Designing a minibinder against a WXG100 family protein

The target is a WXG100 family type VII secretion target from Aneurinibacillus migulanus.

Target sequence: MGQMRILAELASQVASELQGIGEEYEASGSRAATVMTNVQQGWQTTAKDKVNALYQEAEMSYKFARQYIDETCTMLRQLAIYAEQLAMQEEQKNK

Starting binder: MSEEEKEELKEIFFKIYKEAAKKLRKFAKELKKKNKKIWKAVLDADDDDEIGKKVKKKVEEVLEVFKEGEEIVEKFEKTAEKIEVLKKAVR

Predicted complex (target, then binder):
Amino acid sequence: MGQMRILAELASQVASELQGIGEEYEASGSRAATVMTNVQQGWQTTAKDKVNALYQEAEMSYKFARQYIDETCTMLRQLAIYAEQLAMQEEQKNK
Amino acid sequence: MSEEEKEELKEIFFKIYKEAAKKLRKFAKELKKKNKKIWKAVLDADDDDEIGKKVKKKVEEVLEVFKEGEEIVEKFEKTAEKIEVLKKAVR
Repeated sequence: MGQMRILAELASQVASELQGIGEEYEASGSRAATVMTNVQQGWQTTAKDKVNALYQEAEMSYKFARQYIDETCTMLRQLAIYAEQLAMQEEQKNK
Repeated sequence: MSEEEKEELKEIFFKIYKEAAKKLRKFAKELKKKNKKIWKAVLDADDDDEIGKKVKKKVEEVLEVFKEGEEIVEKFEKTAEKIEVLKKAVR
């Protein structure tokens, strides 16, 4: 197996791993958002606004992480396609 | 198709992977800090009624969610380290 076919497989594997991380972040964010909505409806404390503001900051952080993950997955899948094309060209030359 | 093109493509892959691992670690550290702030704010607001007890339990659920994210990033970081070792061994 040539180096370009190995690279294509690695890039695809890393992209799939990263996509799974992104999906777990999104699922986790949805659970956290649900919990915080329920907290806001029943909680009567002077600290409520501070807790909500801190949560909004955390929510923005994981949304940025998910966007970065998606962009990186796209780049890695494109790289895997290019590497596979090079691998096929190399294999045909060796025939 | 040249050997230079193949080497360039490998370099691009390792750069992307290394930058992704570094950036994800930064996100995990930021989430950990924000998580600590949220928990402290809940503890400072510690209420002695049934609603306050429910809020504390719900915040613990949110904290576990963010802990899972940190562990996932650690796995990705360790894969990047293994790939760097393999890159040196192959040359």

All structures and binding effects here are computed, not measured.

Problem: What happens when the binder's first helix takes E7->W and F13->L together?

Solution: The predicted effect is negative, and the candidate cannot be placed reliably on the target. Binder E7 has no stable contact, while F13 nestles among target L7, L10, A11, V14, L76 and L79. Leucine may underfill that hydrophobic patch, though the tryptophan could also be responsible. The starting design remains the incumbent, the best binder so far.

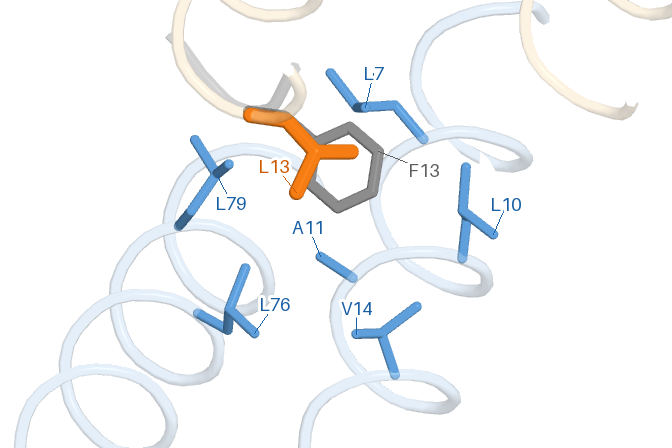
Binder F13->L near target L7, L10, A11, V14, L76 and L79, with the old side chain gray, the new one orange and target residues blue. Here and below, any dashes link polar atoms that lie close in one sampled model; a bond that most other predictions lack is treated as absent in the text.

Problem: How does the incumbent fare with L9->S in helix 1 and K58->F in helix 2?

Solution: The pair is predicted to be deleterious, leaving the binding arrangement uncertain. Binder L9 originally rests on target Y82, and K58 lies against target V35 and V39. Serine gives up nonpolar surface and phenylalanine replaces a flexible chain with a rigid ring, so either could matter.

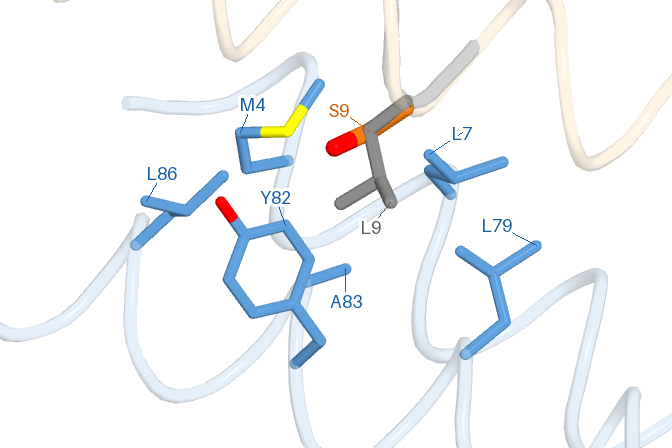
Binder L9->S with target M4, L7, L79, Y82, A83 and L86.

Problem: What does F27->L do, midway along the binder's first helix?

Solution: It is predicted to diminish binding. The original ring lies against target F64, A65 and Y68. Leucine keeps the position hydrophobic, which is evidently not enough, but without a dependable model of the complex the cause stays open.

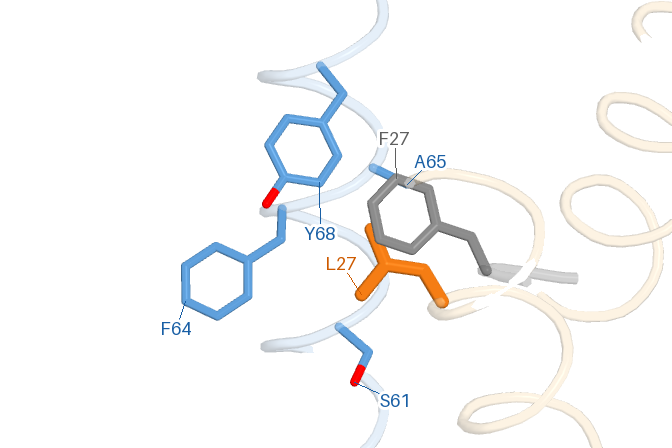
Binder F27->L beside target S61, F64, A65 and Y68.

Problem: How does A20->Y, also in helix 1, affect the binder?

Solution: This substitution is computed to be unfavorable, and no trustworthy binding mode emerges. The incumbent's alanine only grazes target Y68 and T72. There may be spare room here, but perhaps too little for a long, rigid aromatic side chain.

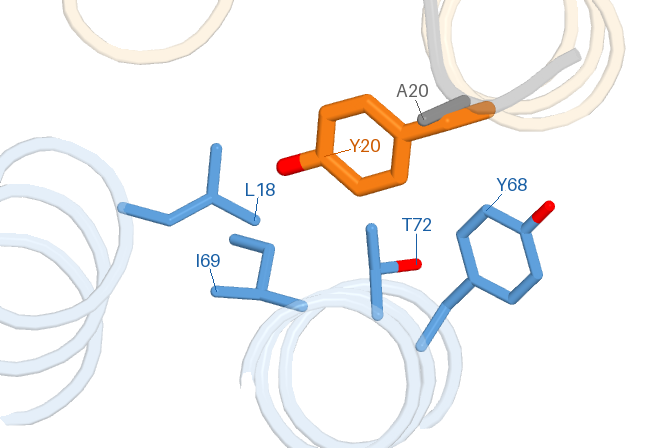
Binder A20->Y among target L18, Y68, I69 and T72.

Problem: What follows from L9->Y alone, early in helix 1?

Solution: The predicted effect is negative. Binder L9 contacts target Y82, whereas the tyrosine candidate has no well-defined position on the target. One possibility is that its polar hydroxyl is hard to accommodate in largely nonpolar surroundings.

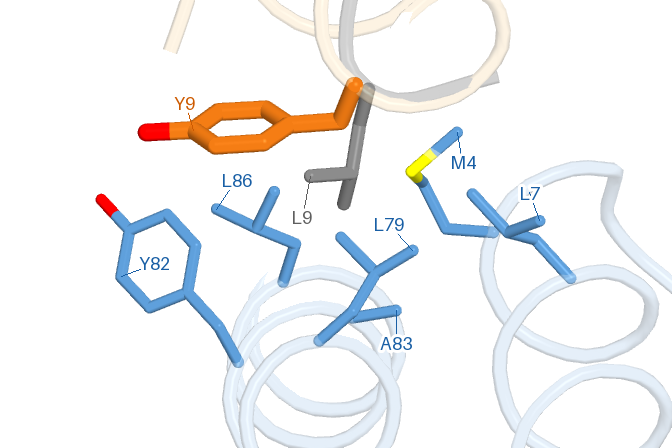
Binder L9->Y near target M4, L7, L79, Y82, A83 and L86.

Problem: What about A20->L in helix 1?

Solution: It is predicted to be neutral, so the incumbent stays. Where alanine brushes target Y68 and T72, leucine presses against both and reaches target L18. Meanwhile, binder F13 loses touch with target V14. The site seems to accept a moderately larger side chain without rewarding it.

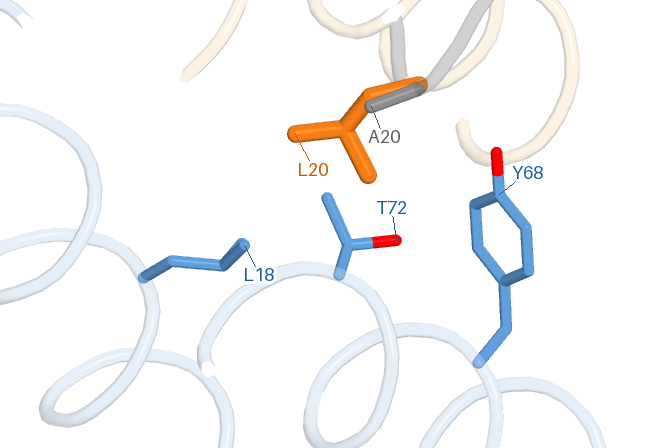
Binder A20->L with target L18, Y68 and T72.

Problem: How do F13->M and E19->A perform together in the first helix?

Solution: They are predicted to diminish binding, and the modelled complex becomes unreliable. Binder E19 only skims target Y68, while F13 fills the broad patch around target L7, V14 and L76. Losing that ring is the natural suspect, although neither replacement of F13 is tested alone.

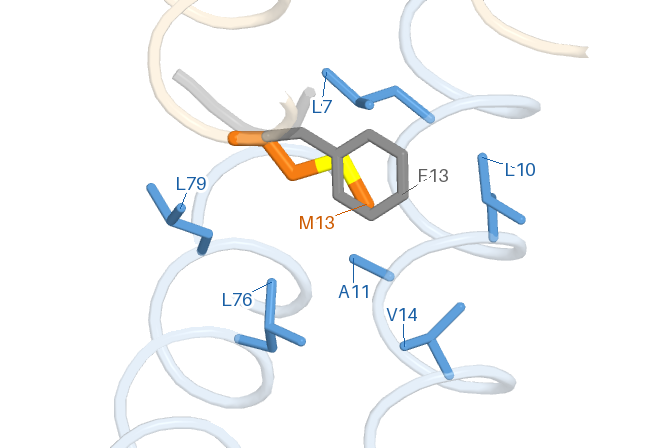
Binder F13->M facing target L7, L10, A11, V14, L76 and L79.

Problem: What comes of K58->V and V90->H, both in the binder's second helix?

Solution: Predicted binding is essentially unchanged, and neither is kept. Valine touches target V35 and V39 just as lysine does, suggesting that this contact relies on hydrocarbon more than charge. Near the binder's end, histidine meets target I6, where V90 has only a glancing contact with target Q3.

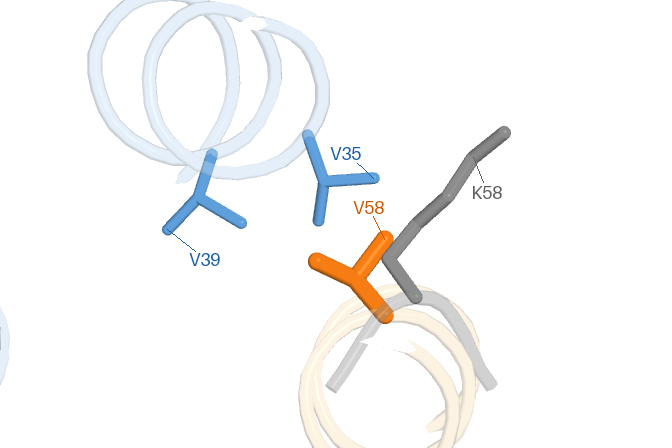
Binder K58->V beside target V35 and V39.

Problem: What is the effect of E5->L, near the start of helix 1?

Solution: The predicted effect is negligible. Both side chains lean on target L86, and elsewhere binder T79 picks up contact with target E17. Leucine looks like a natural partner for another leucine, but glutamate's carbon stem may already do that job. The incumbent stands.

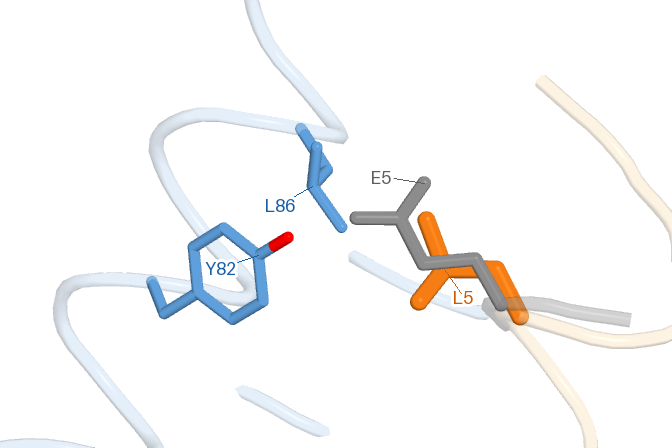
Binder E5->L near target Y82 and L86.

Problem: How does the binder respond to F27->E in helix 1?

Solution: This substitution is predicted to be beneficial. Glutamate retains the ring's contacts with target F64, A65 and Y68 and adds a hydrogen bond to target S61. Leucine cannot make that bond, which may explain the contrast between them. Binder I16, A20 and L24 also gain contacts, while I12, F13 and F76 lose some. This candidate becomes the incumbent.

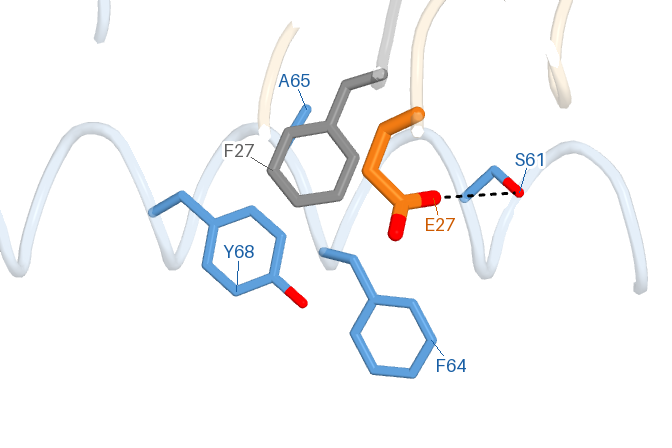
Binder F27->E with target S61, F64, A65 and Y68.

Problem: With E27 in place, what do F66->E and F76->L do in helix 2?

Solution: Together they are computed to be unfavorable. Binder F66 sits against target Y55, A58 and Y62, but glutamate holds no lasting contact. Leucine at 76 keeps target L18 and trades T72 for I21. The lost aromatic packing at 66 is a plausible cause, though the two effects cannot be separated.

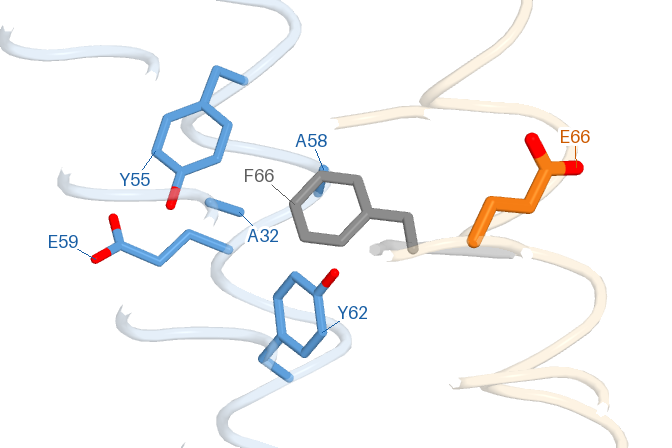
Binder F66->E near target A32, Y55, A58, E59 and Y62.

Problem: What happens with V59->A in the binder's second helix?

Solution: The predicted effect is strongly negative. Direct contacts do not explain it, since neither side chain consistently touches the target. However, binder K58 loses target V35, and binder V62 loses target A32 and Y55. Valine may support the binder's own packing and so keep those neighbors in position.

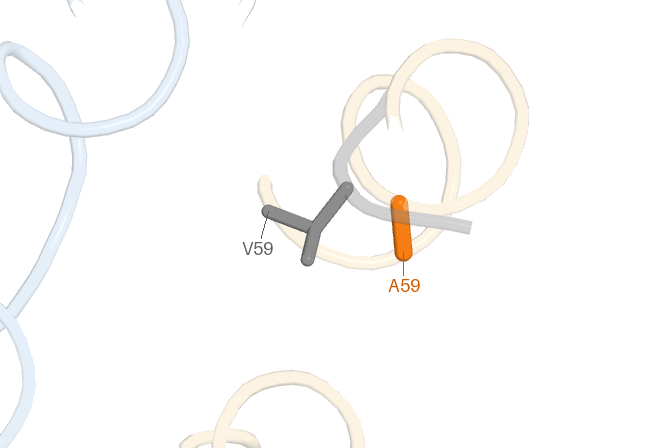
Binder V59->A, with the old binder overlaid on the new pose and no target residue close enough to draw.

Problem: How do T79->I and I83->T, a turn apart in helix 2, change things?

Solution: They are predicted to boost binding greatly. Binder T79 touches target V14 and hydrogen bonds to target E17, while isoleucine gives up the bond and packs against V14, E17 and L18. Position 83 shifts from target V14 to L10. Binder K82 gains a salt bridge to target E17, as bridges to target R31 and E24 disappear. Better hydrophobic coverage may contribute, but the credit belongs to the pair, and both enter the incumbent.

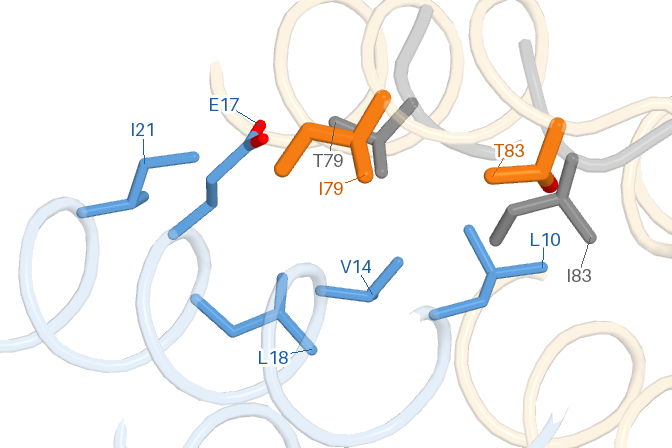
Binder T79->I and I83->T along target L10, V14, E17, L18 and I21.

Problem: What does L31->F in helix 1 do to this incumbent?

Solution: It is computed to be highly unfavorable. Leucine fits against target A58, S61 and Y62, whereas phenylalanine leaves A58 and reaches target Y25. Some contacts appear elsewhere, but binder L9, A45 and F76 each lose a partner. Such scattered changes suggest that the larger ring shifts how the binder sits.

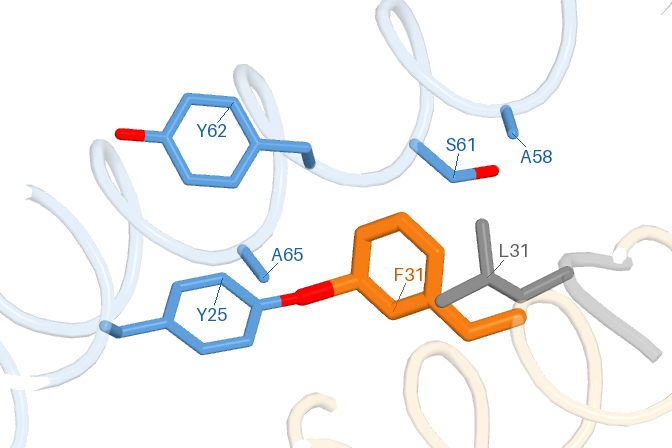
Binder L31->F among target Y25, A58, S61, Y62 and A65.

Problem: How does V62->L, in the middle of helix 2, fare?

Solution: The substitution is predicted to be strongly deleterious. Valine contacts target A32, V35, M36 and Y55, and leucine keeps only A32 and Y55. Binder K58 and V65 lose contacts too, despite gains elsewhere. This spot appears to suit valine's compact shape, with one extra carbon enough to disturb the fit.

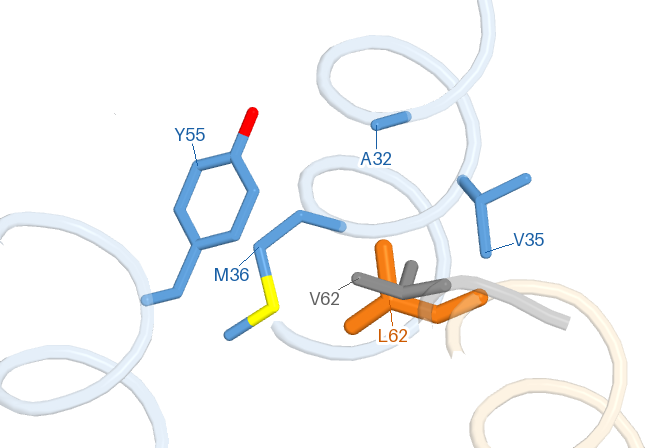
Binder V62->L against target A32, V35, M36 and Y55.

Problem: What results from combining V59->F and F66->H in helix 2?

Solution: Predicted binding diminishes sharply. Unlike valine, phenylalanine at 59 reaches the target, touching M36, V39, W43 and V51. Histidine at 66 keeps target Y55 and Y62 but drops A58 and E59. Crowding at 59 or a smaller, more polar ring at 66 could be responsible, and the added contacts do not compensate.

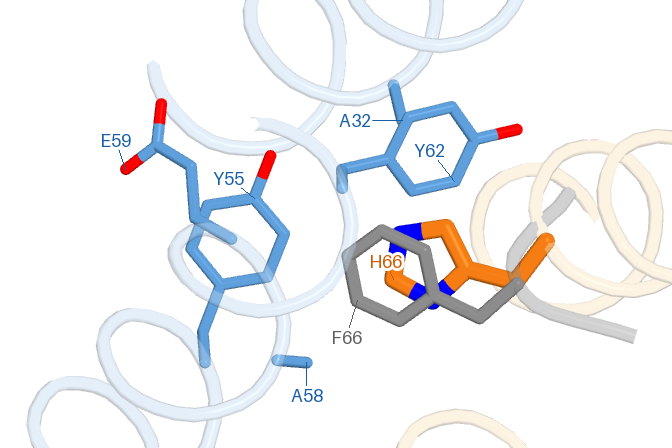
Binder F66->H with target A32, Y55, A58, E59 and Y62.

Problem: What is the effect of I16->E in the binder's first helix?

Solution: It is predicted to be deleterious. Isoleucine covers target M75 and L76, but glutamate retains only M75, and binder F13 and A20 each lose a contact. Unlike E27, this glutamate finds no hydrogen bond, so its charge probably sits poorly against the nonpolar surface.

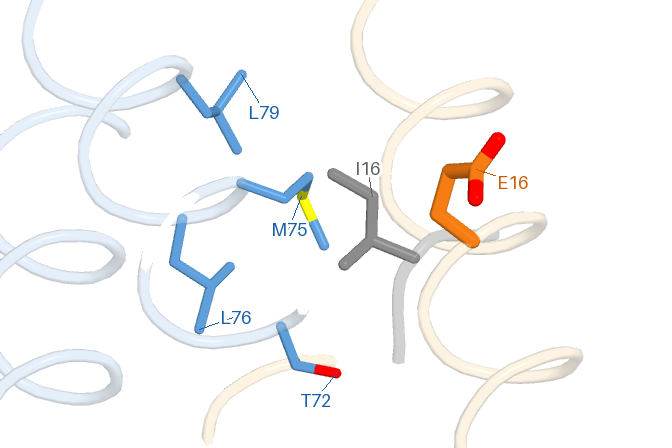
Binder I16->E near target T72, M75, L76 and L79.

Problem: How does L9->F, early in helix 1, compare with the incumbent?

Solution: The predicted effect is positive, and the substitution is kept. Leucine here touches target M4 and Y82, while phenylalanine settles against target L7, L79 and A83. Binder K6 trades its salt bridge with target E90 for a hydrogen bond to target Q3, and binder E5 ends up near the like-charged E90. Nonpolar packing seems to outweigh that repulsion. Tyrosine's hydroxyl may explain its different outcome, although it was tested on the starting design.

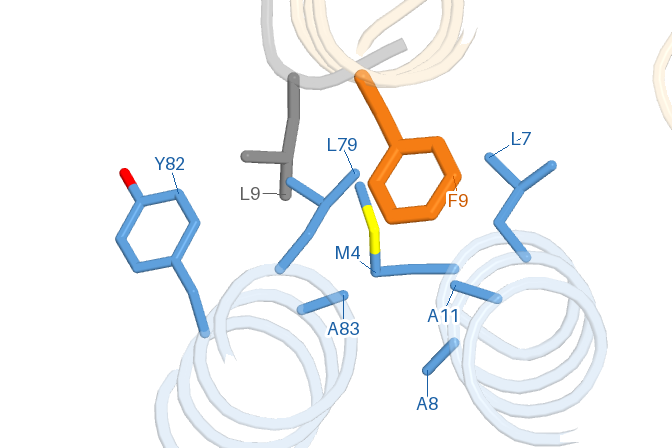
Binder L9->F among target M4, L7, A8, A11, L79, Y82 and A83.

The best design overall carries L9->F, F27->E, T79->I and I83->T. It has a confidently modelled interface and is predicted to bind far better than the start.

Final binder: MSEEEKEEFKEIFFKIYKEAAKKLRKEAKELKKKNKKIWKAVLDADDDDEIGKKVKKKVEEVLEVFKEGEEIVEKFEKIAEKTEVLKKAVR

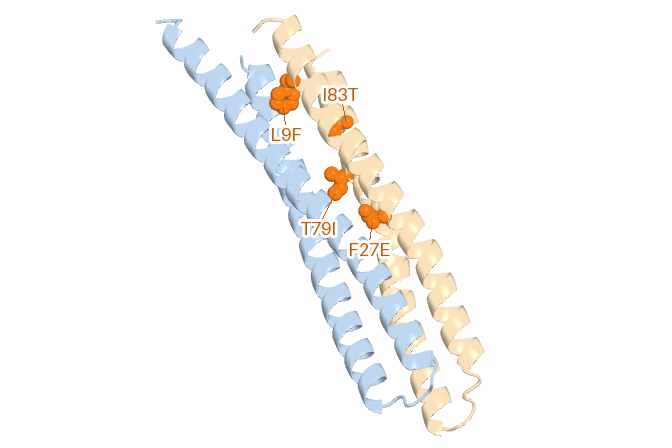
The final complex, with the target pale blue, the binder pale orange and side chains that differ from the start as orange spheres.

For this target, the predictions favor two helices presenting a long, closely fitted hydrophobic face. On binder helix 1, that means F9, F13 and I16 covering the patch formed by target L7, V14, M75, L76 and L79. Further along, position 27 prefers a glutamate that can hydrogen bond to target S61, and position 31 prefers leucine to phenylalanine. On helix 2, they favor compact valines at 59 and 62, and I79 with T83 along target L10, V14 and L18. Binder F66 against target Y55 and Y62 looks worth keeping, though it and F13 are only changed alongside other positions.

The predictions argue against tyrosine at binder positions 9 and 20, glutamate at 16, leucine at 27, extra bulk at 31 or 62, and shrinking 59. Leucine at 5 or 20 brings no computed benefit, so added hydrophobic surface appears useful only where its shape suits the target.